# Varying a minibinder against the HigB toxin

An arginine on a strand of HigB, the mRNA interferase toxin of the gammaproteobacterial HigB-HigA toxin-antitoxin system, meets acidic, polar and nonpolar side chains of an 81-residue minibinder. All structures and binding effects described here are inferred by computation, not observed in experiments.

Target sequence: MHVIAKEAFERAIRQFPHDKTALLATYRALKESEYPTPETLKQTFASLDNFRFRHKWWVINIGGNNLRLIAYINFVNKRVFVKHIVTHTEYDKLNAYYRRHAQ

Starting binder: NHMTLDEGFRYLARRIDERAGRFADDEVAFEVLDAFLDVAQRLRPEAERLGRMVLRRVRRRAPRYAGFFERVIREILEELQ

This is the structural model for those sequences.
């Protein structure tokens, strides 16, 4: 798929060096394959879940429970727009924010 | 079967103009950027010029989001090379 925010993964590697291998593996898996449906993406990323407060937003765990990838995904056009790569603690704060600003 | 640069820009400019007040909703901004990528792929030789035209429109209509659009458009154009 087209992964837009290669820089977002590069920043995440600098910020979370212990998760470098998982971050690179996630980026490679998203970039080097095409996933026509959420079901096909979930076969590769078992943690895939819909971000219930935004249409077409998805969440994937990186490094087990260490990090959350939040992205806007267009499965028809096979594009991934990375919004956030954050710790699970910061994810909880973002989740509360987007819940209050759901539209 | 052929989209001109002007047609591609008018399509994107209309989407920007209609949505500029709602770019605080990140889904709305990503929908515009997804549409930009679609048009830019079809206009590959002109994609960089299209990107400058779109960014100029965002700077006028939604200046708070210009930095965000510029970063994502730059990455899109790099992926198309």
């Amino acid at each position: 798929m087209h992964v837009i925010a290669k820089e977002a993964f590069e920043r995440a590697i600098r910020q979370f060096p212990h998760d470098k291998t998982a971050l690179l593996a996630t980026y490679r898996a998203l970039k080097e394959s095409e996933y026509p449906t959420p079901e096909t993406l979930k076969q590769t990323f078992a943690s895939l879940d819909n971000f219930r407060f935004r249409h077409k937003w998805w969440v994937i765990n990186i490094g087990g429970n260490n990090l959350r990838l939040i992205a806007y995904i267009n499965f028809v056009n096979k594009r991934v727009f990375v919004k956030h790569i954050v710790t699970h603690t910061e994810y909880d704060k973002l989740n509360a924010y987007y819940r209050r600003h759901a539209q | 079967n052929h989209m001109t640069l002007d047609e591609g820009f008018r399509y994107l400019a209309r989407r920007i103009d209609e949505r500029a007040g709602r770019f605080a909703d990140d889904e709305v901004a990503f929908e515009v950027l997804d549409a930009f990528l679609d048009v830019a792929q079809r206009l590959r030789p002109e994609a960089e010029r299209l990107g400058r035209m779109v960014l100029r429109r965002v700077r006028r209509r939604a200046p708070r989001y210009a930095g965000f659009f510029e970063r994502v458009i730059r990455e899109i154009l790099e992926e198309l090379q």

That arginine, R79, faces the binder's second helix, as do target W57, Y72, F81 and K83. The third helix reaches target I4, A5 and K31. Each design modifies the best one so far, called the working design, and is compared with it.

## L37F

Replacing L37 with phenylalanine is expected to enhance affinity greatly. On the second helix, leucine touches only target R79, whereas the ring also reaches H2 and I4, probably covering the strand surface more fully. Binder R74 also gains a salt bridge to target E7. L37F is carried forward.

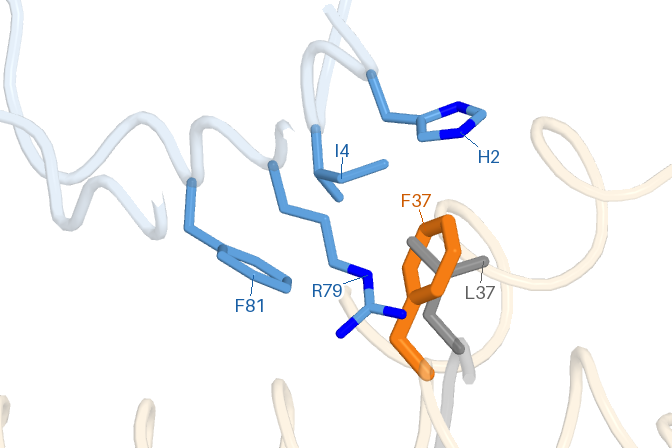
L37F, with the old side chain in gray, the new in orange, and target H2, I4, R79 and F81 in blue. Here and below, any dashes link polar atoms that lie close in one sampled model; the description keeps to bonds found in a majority of the models.

## D25T and F37S

Together, D25T and F37S are predicted to be very damaging. Loop position 25 makes no lasting contact before or after. Serine hydrogen-bonds to target R79 but gives up H2 and I4, making the missing ring the likelier cause.

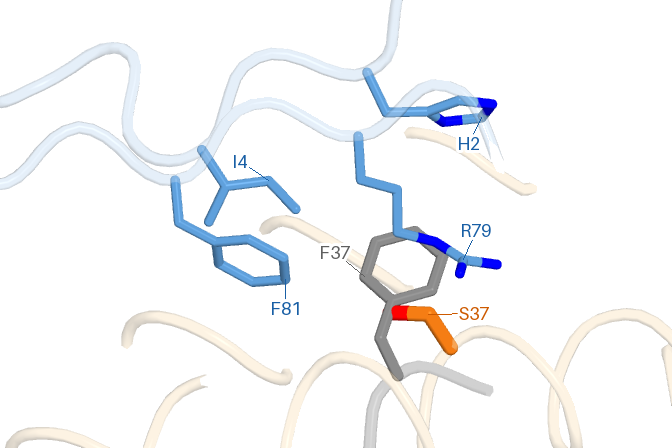
F37S beside target H2, I4, R79 and F81.

## D26E and E75R

The design with D26E and E75R is a poorer predicted binder. On the second helix, E26 keeps the salt bridge to target K83 but leaves W57. On the third, R75 still touches target A5 and removes a repulsion with E7, yet binder R74 loses its bridge to that glutamate. Either replacement could be responsible.

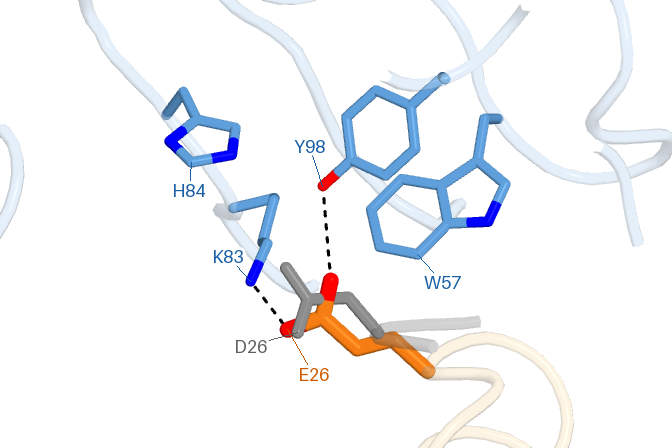
D26E among target W57, K83, H84 and Y98.

## F37W

F37W is predicted to be tolerated, with little change. Tryptophan keeps target H2, I4 and R79 and adds F81, while binder R74 loses its salt bridge. There seems to be room for a larger ring but no net benefit, so F37 stays.

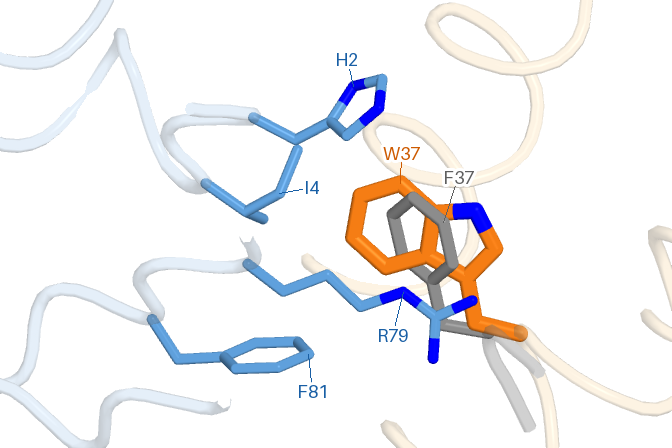
F37W with target H2, I4, R79 and F81.

## D25N and E27T

Combining D25N with E27T is predicted to be helpful. The loop gains a contact between N25 and target Q103. Early in the second helix, threonine hydrogen-bonds to target W57, where glutamate only rests against it. Either contact may contribute, and both replacements enter the working design.

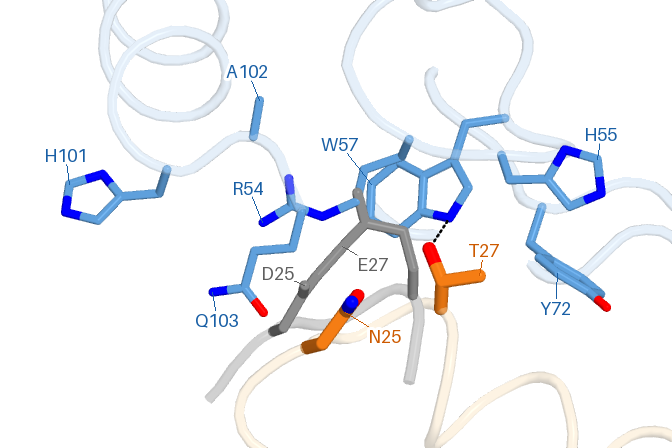
E27T and D25N near target R54, H55, W57, Y72 and Q103.

## T27Y

With T27Y, the design is expected to be a much weaker binder. Tyrosine lies against target H55, W57 and Y72, but the hydrogen bond to W57 disappears, as does one from binder D26 to target Y98. The bulky ring may disturb this polar arrangement.

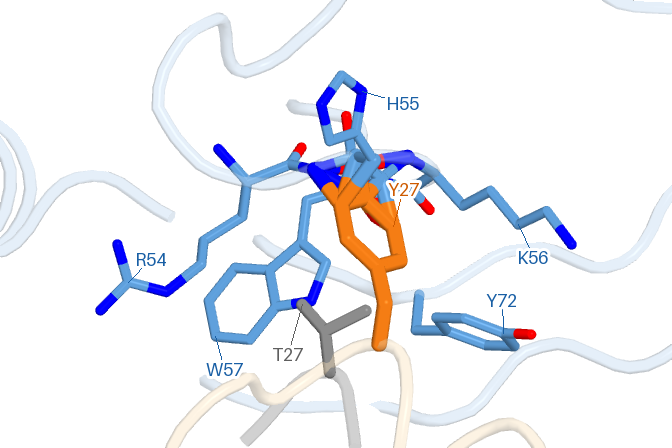
T27Y beside target R54, H55, W57 and Y72.

## E79F

On the binder's third helix, E79F is predicted to be very harmful. Glutamate forms a salt bridge with target K31, hydrogen-bonds to H2 and touches I4. Phenylalanine merely leans on H2, which suggests that nonpolar contact cannot substitute for charge and hydrogen bonding here.

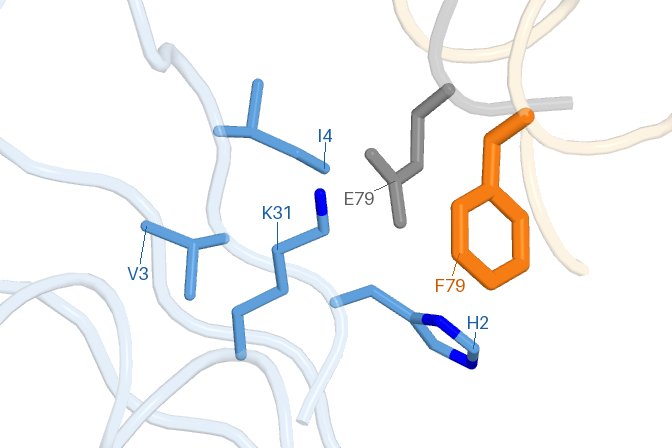
E79F with target H2, V3, I4 and K31.

## V72L

V72L, also on the third helix, is expected to reduce affinity. Valine sits against target F81, whereas leucine only grazes I4, and binder D26 and R74 lose polar contacts. The longer side chain may shift how the helices settle on the target.

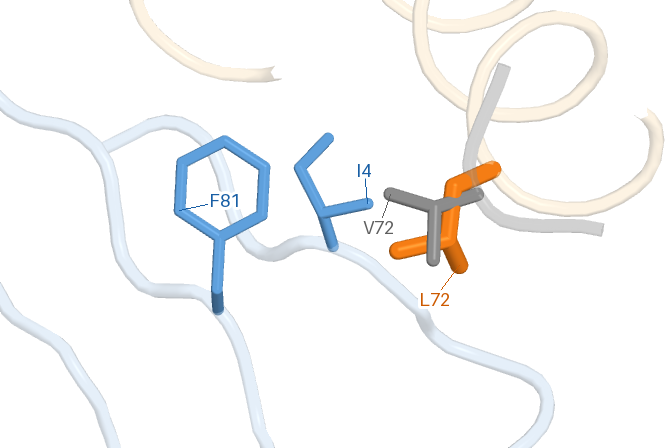
V72L near target I4 and F81.

## L33V and F37Y

Pairing L33V with F37Y gives a poorer predicted binder. The contacts offer little explanation: V33, on the second helix, engages target F81 more than leucine does, and Y37 keeps the ring's partners while hydrogen-bonding to target H2. Binder E79 does lose target I4. Neither replacement is kept.

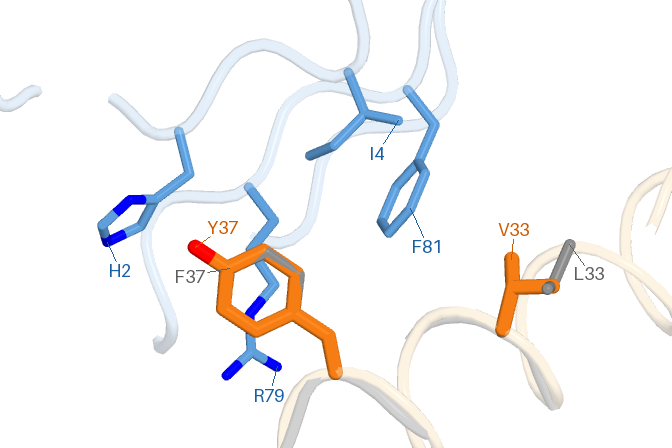
F37Y and L33V among target H2, I4, R79 and F81.

## D26H and R71E

D26H with R71E is predicted to be harmless, though no improvement. Histidine stays against target W57 and K83, trading the salt bridge for a hydrogen bond and losing the bond to Y98. On the third helix, R71E removes a repulsion with target R11. The effects may be small or may cancel, and the working design is unchanged.

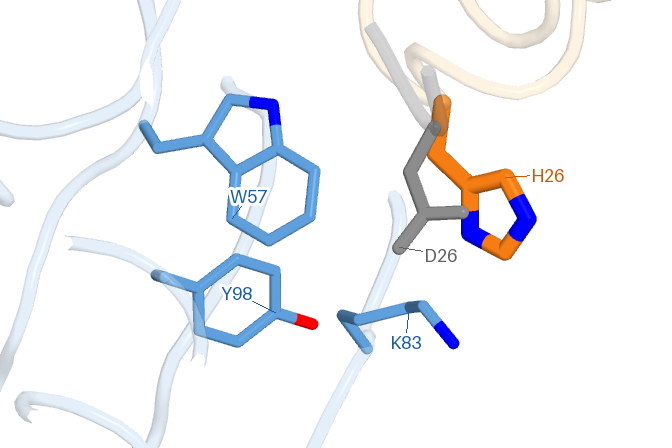
D26H beside target W57, K83 and Y98.

## D38T

The second-helix replacement D38T is predicted to be advantageous. A salt bridge to target R79 becomes a hydrogen bond, which alone does not explain the gain. Because binder D34 already pairs with that arginine, a second carboxylate may not repay the cost of shedding its water. T38 is retained.

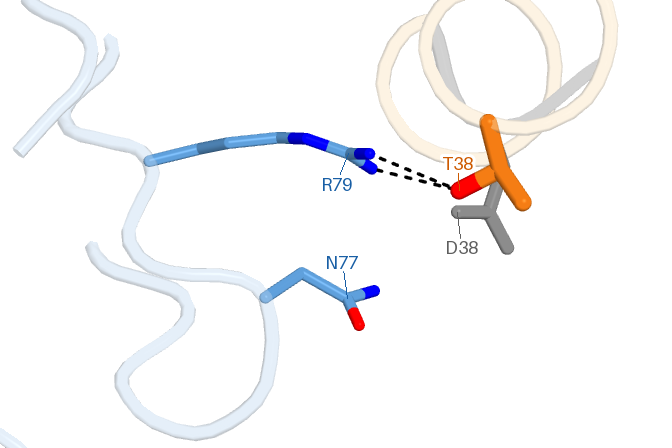
D38T with target N77 and R79.

## F30Y and E75G

Adding F30Y and E75G is expected to give a stronger binder. On the second helix, tyrosine touches the same target residues as phenylalanine: W57, Y72, F81 and K83. Glycine gives up most contact with target I4 and A5 but removes a negative charge near E7. That relief may help, although the two effects cannot be separated. Both replacements join the working design.

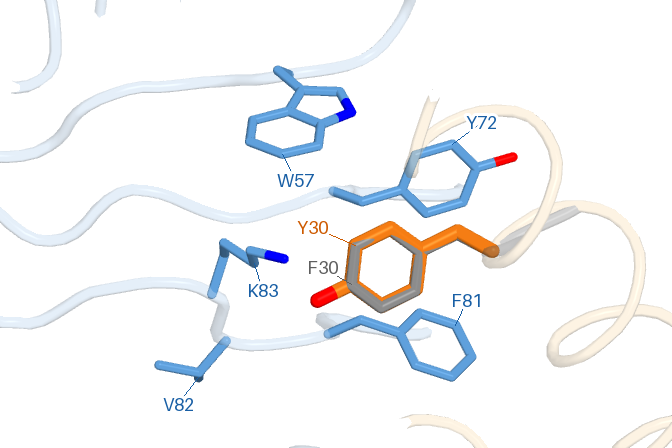
F30Y among target W57, Y72, F81 and K83.

## D34Q

D34Q, midway along the second helix, is predicted to be harmful. Glutamine keeps contact with target N74 and F81 and adds a hydrogen bond to Y72, but cannot form the salt bridge to R79. The charge appears to be worth more than the added contact.

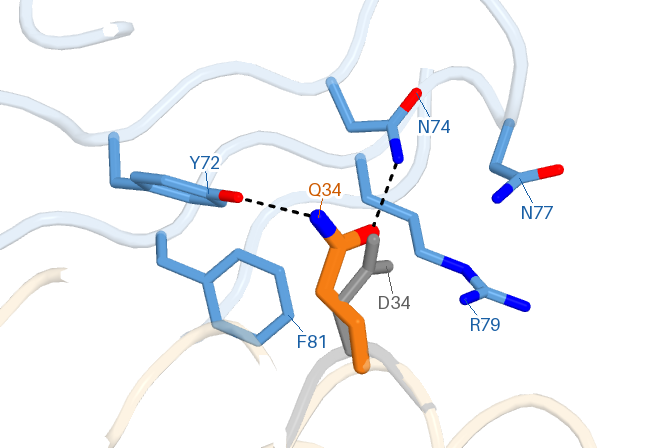
D34Q near target Y72, N74, R79 and F81.

## T27I and E79G

Making both T27I and E79G is expected to reduce affinity sharply. Isoleucine touches target R54 and H55 instead of hydrogen-bonding to W57, and glycine abandons H2 and K31. Both remove polar interactions, as T27Y and E79F do individually, so both may contribute.

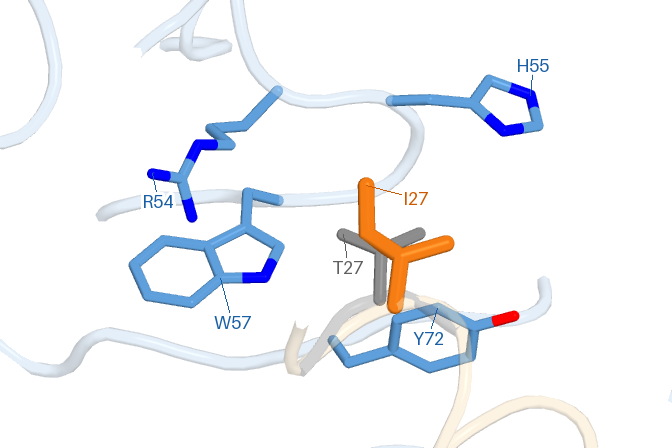
T27I with target R54, H55, W57 and Y72.

## F37Q

The F37Q design is a poorer predicted binder. Like serine, glutamine hydrogen-bonds to target R79 while losing H2 and I4. This time the replacement stands alone, giving clearer support to the idea that the patch prefers a broad ring to a flexible polar group.

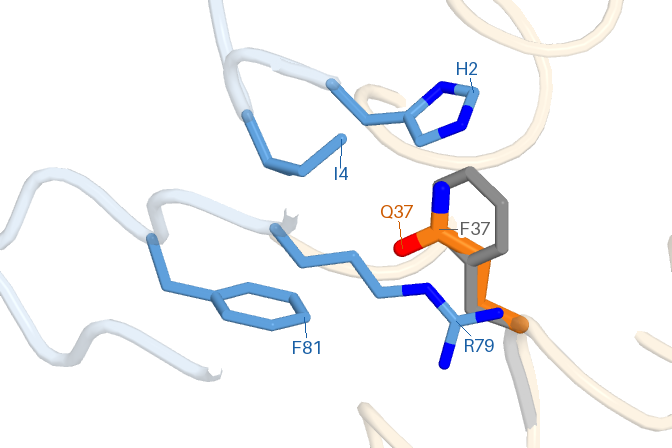
F37Q beside target H2, I4, R79 and F81.

## D26K and I76K

Introducing D26K and I76K is predicted to be severely damaging. K26 loses the salt bridge to target K83. On the third helix, K76 hydrogen-bonds to the backbone of target V3, but leaves F81 and brings positive charge close to K31. Both lysines seem ill suited to these basic surroundings.

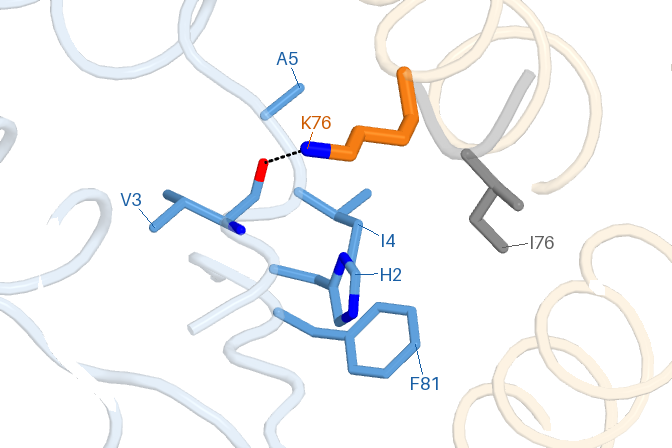
I76K among target H2, V3, I4, A5 and F81.

## D26A and F37I

With D26A and F37I, the design is expected to be a weaker binder. Alanine still touches target W57 but cannot pair with K83. Isoleucine gains target F81 and loses H2, which also loses its hydrogen bond to binder E79. Either replacement could account for the decline, and neither is kept.

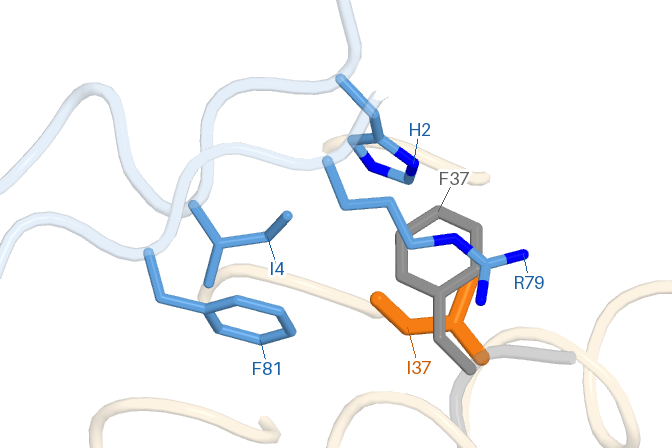
F37I near target H2, I4, R79 and F81.

## The resulting design

The best design carries D25N, E27T, F30Y, L37F, D38T and E75G. It is a far better predicted binder than the start, and its interface is modelled with confidence.

Final binder: NHMTLDEGFRYLARRIDERAGRFANDTVAYEVLDAFFTVAQRLRPEAERLGRMVLRRVRRRAPRYAGFFERVIRGILEELQ

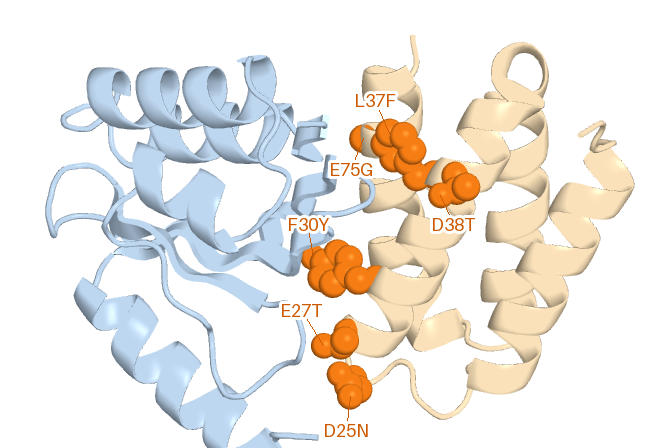
The final complex, with the target in pale blue, the binder in pale orange and side chains that differ from the start as orange spheres.

## What HigB wants from a binder

The predictions favor aromatic and nonpolar side chains over the target's strands. Binder position 37 suits phenylalanine or tryptophan, spanning target H2, I4 and R79, while the ring at binder position 30 covers target W57, Y72, F81 and K83. Binder V72 and I76 complete the packing around target F81.

Around this core, they favor well-placed polar groups: binder D34 paired with target R79, and binder E79 with target K31 and H2. Binder D26 meets target K83, although histidine is tolerated there alongside R71E. Threonines at binder positions 27 and 38 supply compact hydrogen-bonding partners for target W57 and R79.

On the binder, the predictions disfavor extra bulk at 27 or 72, losing the ring at 37, and removing the charge at 34 or 79. Paired replacements suggest, less firmly, avoiding lysines near target K31 and K83 and an acid beside target E7.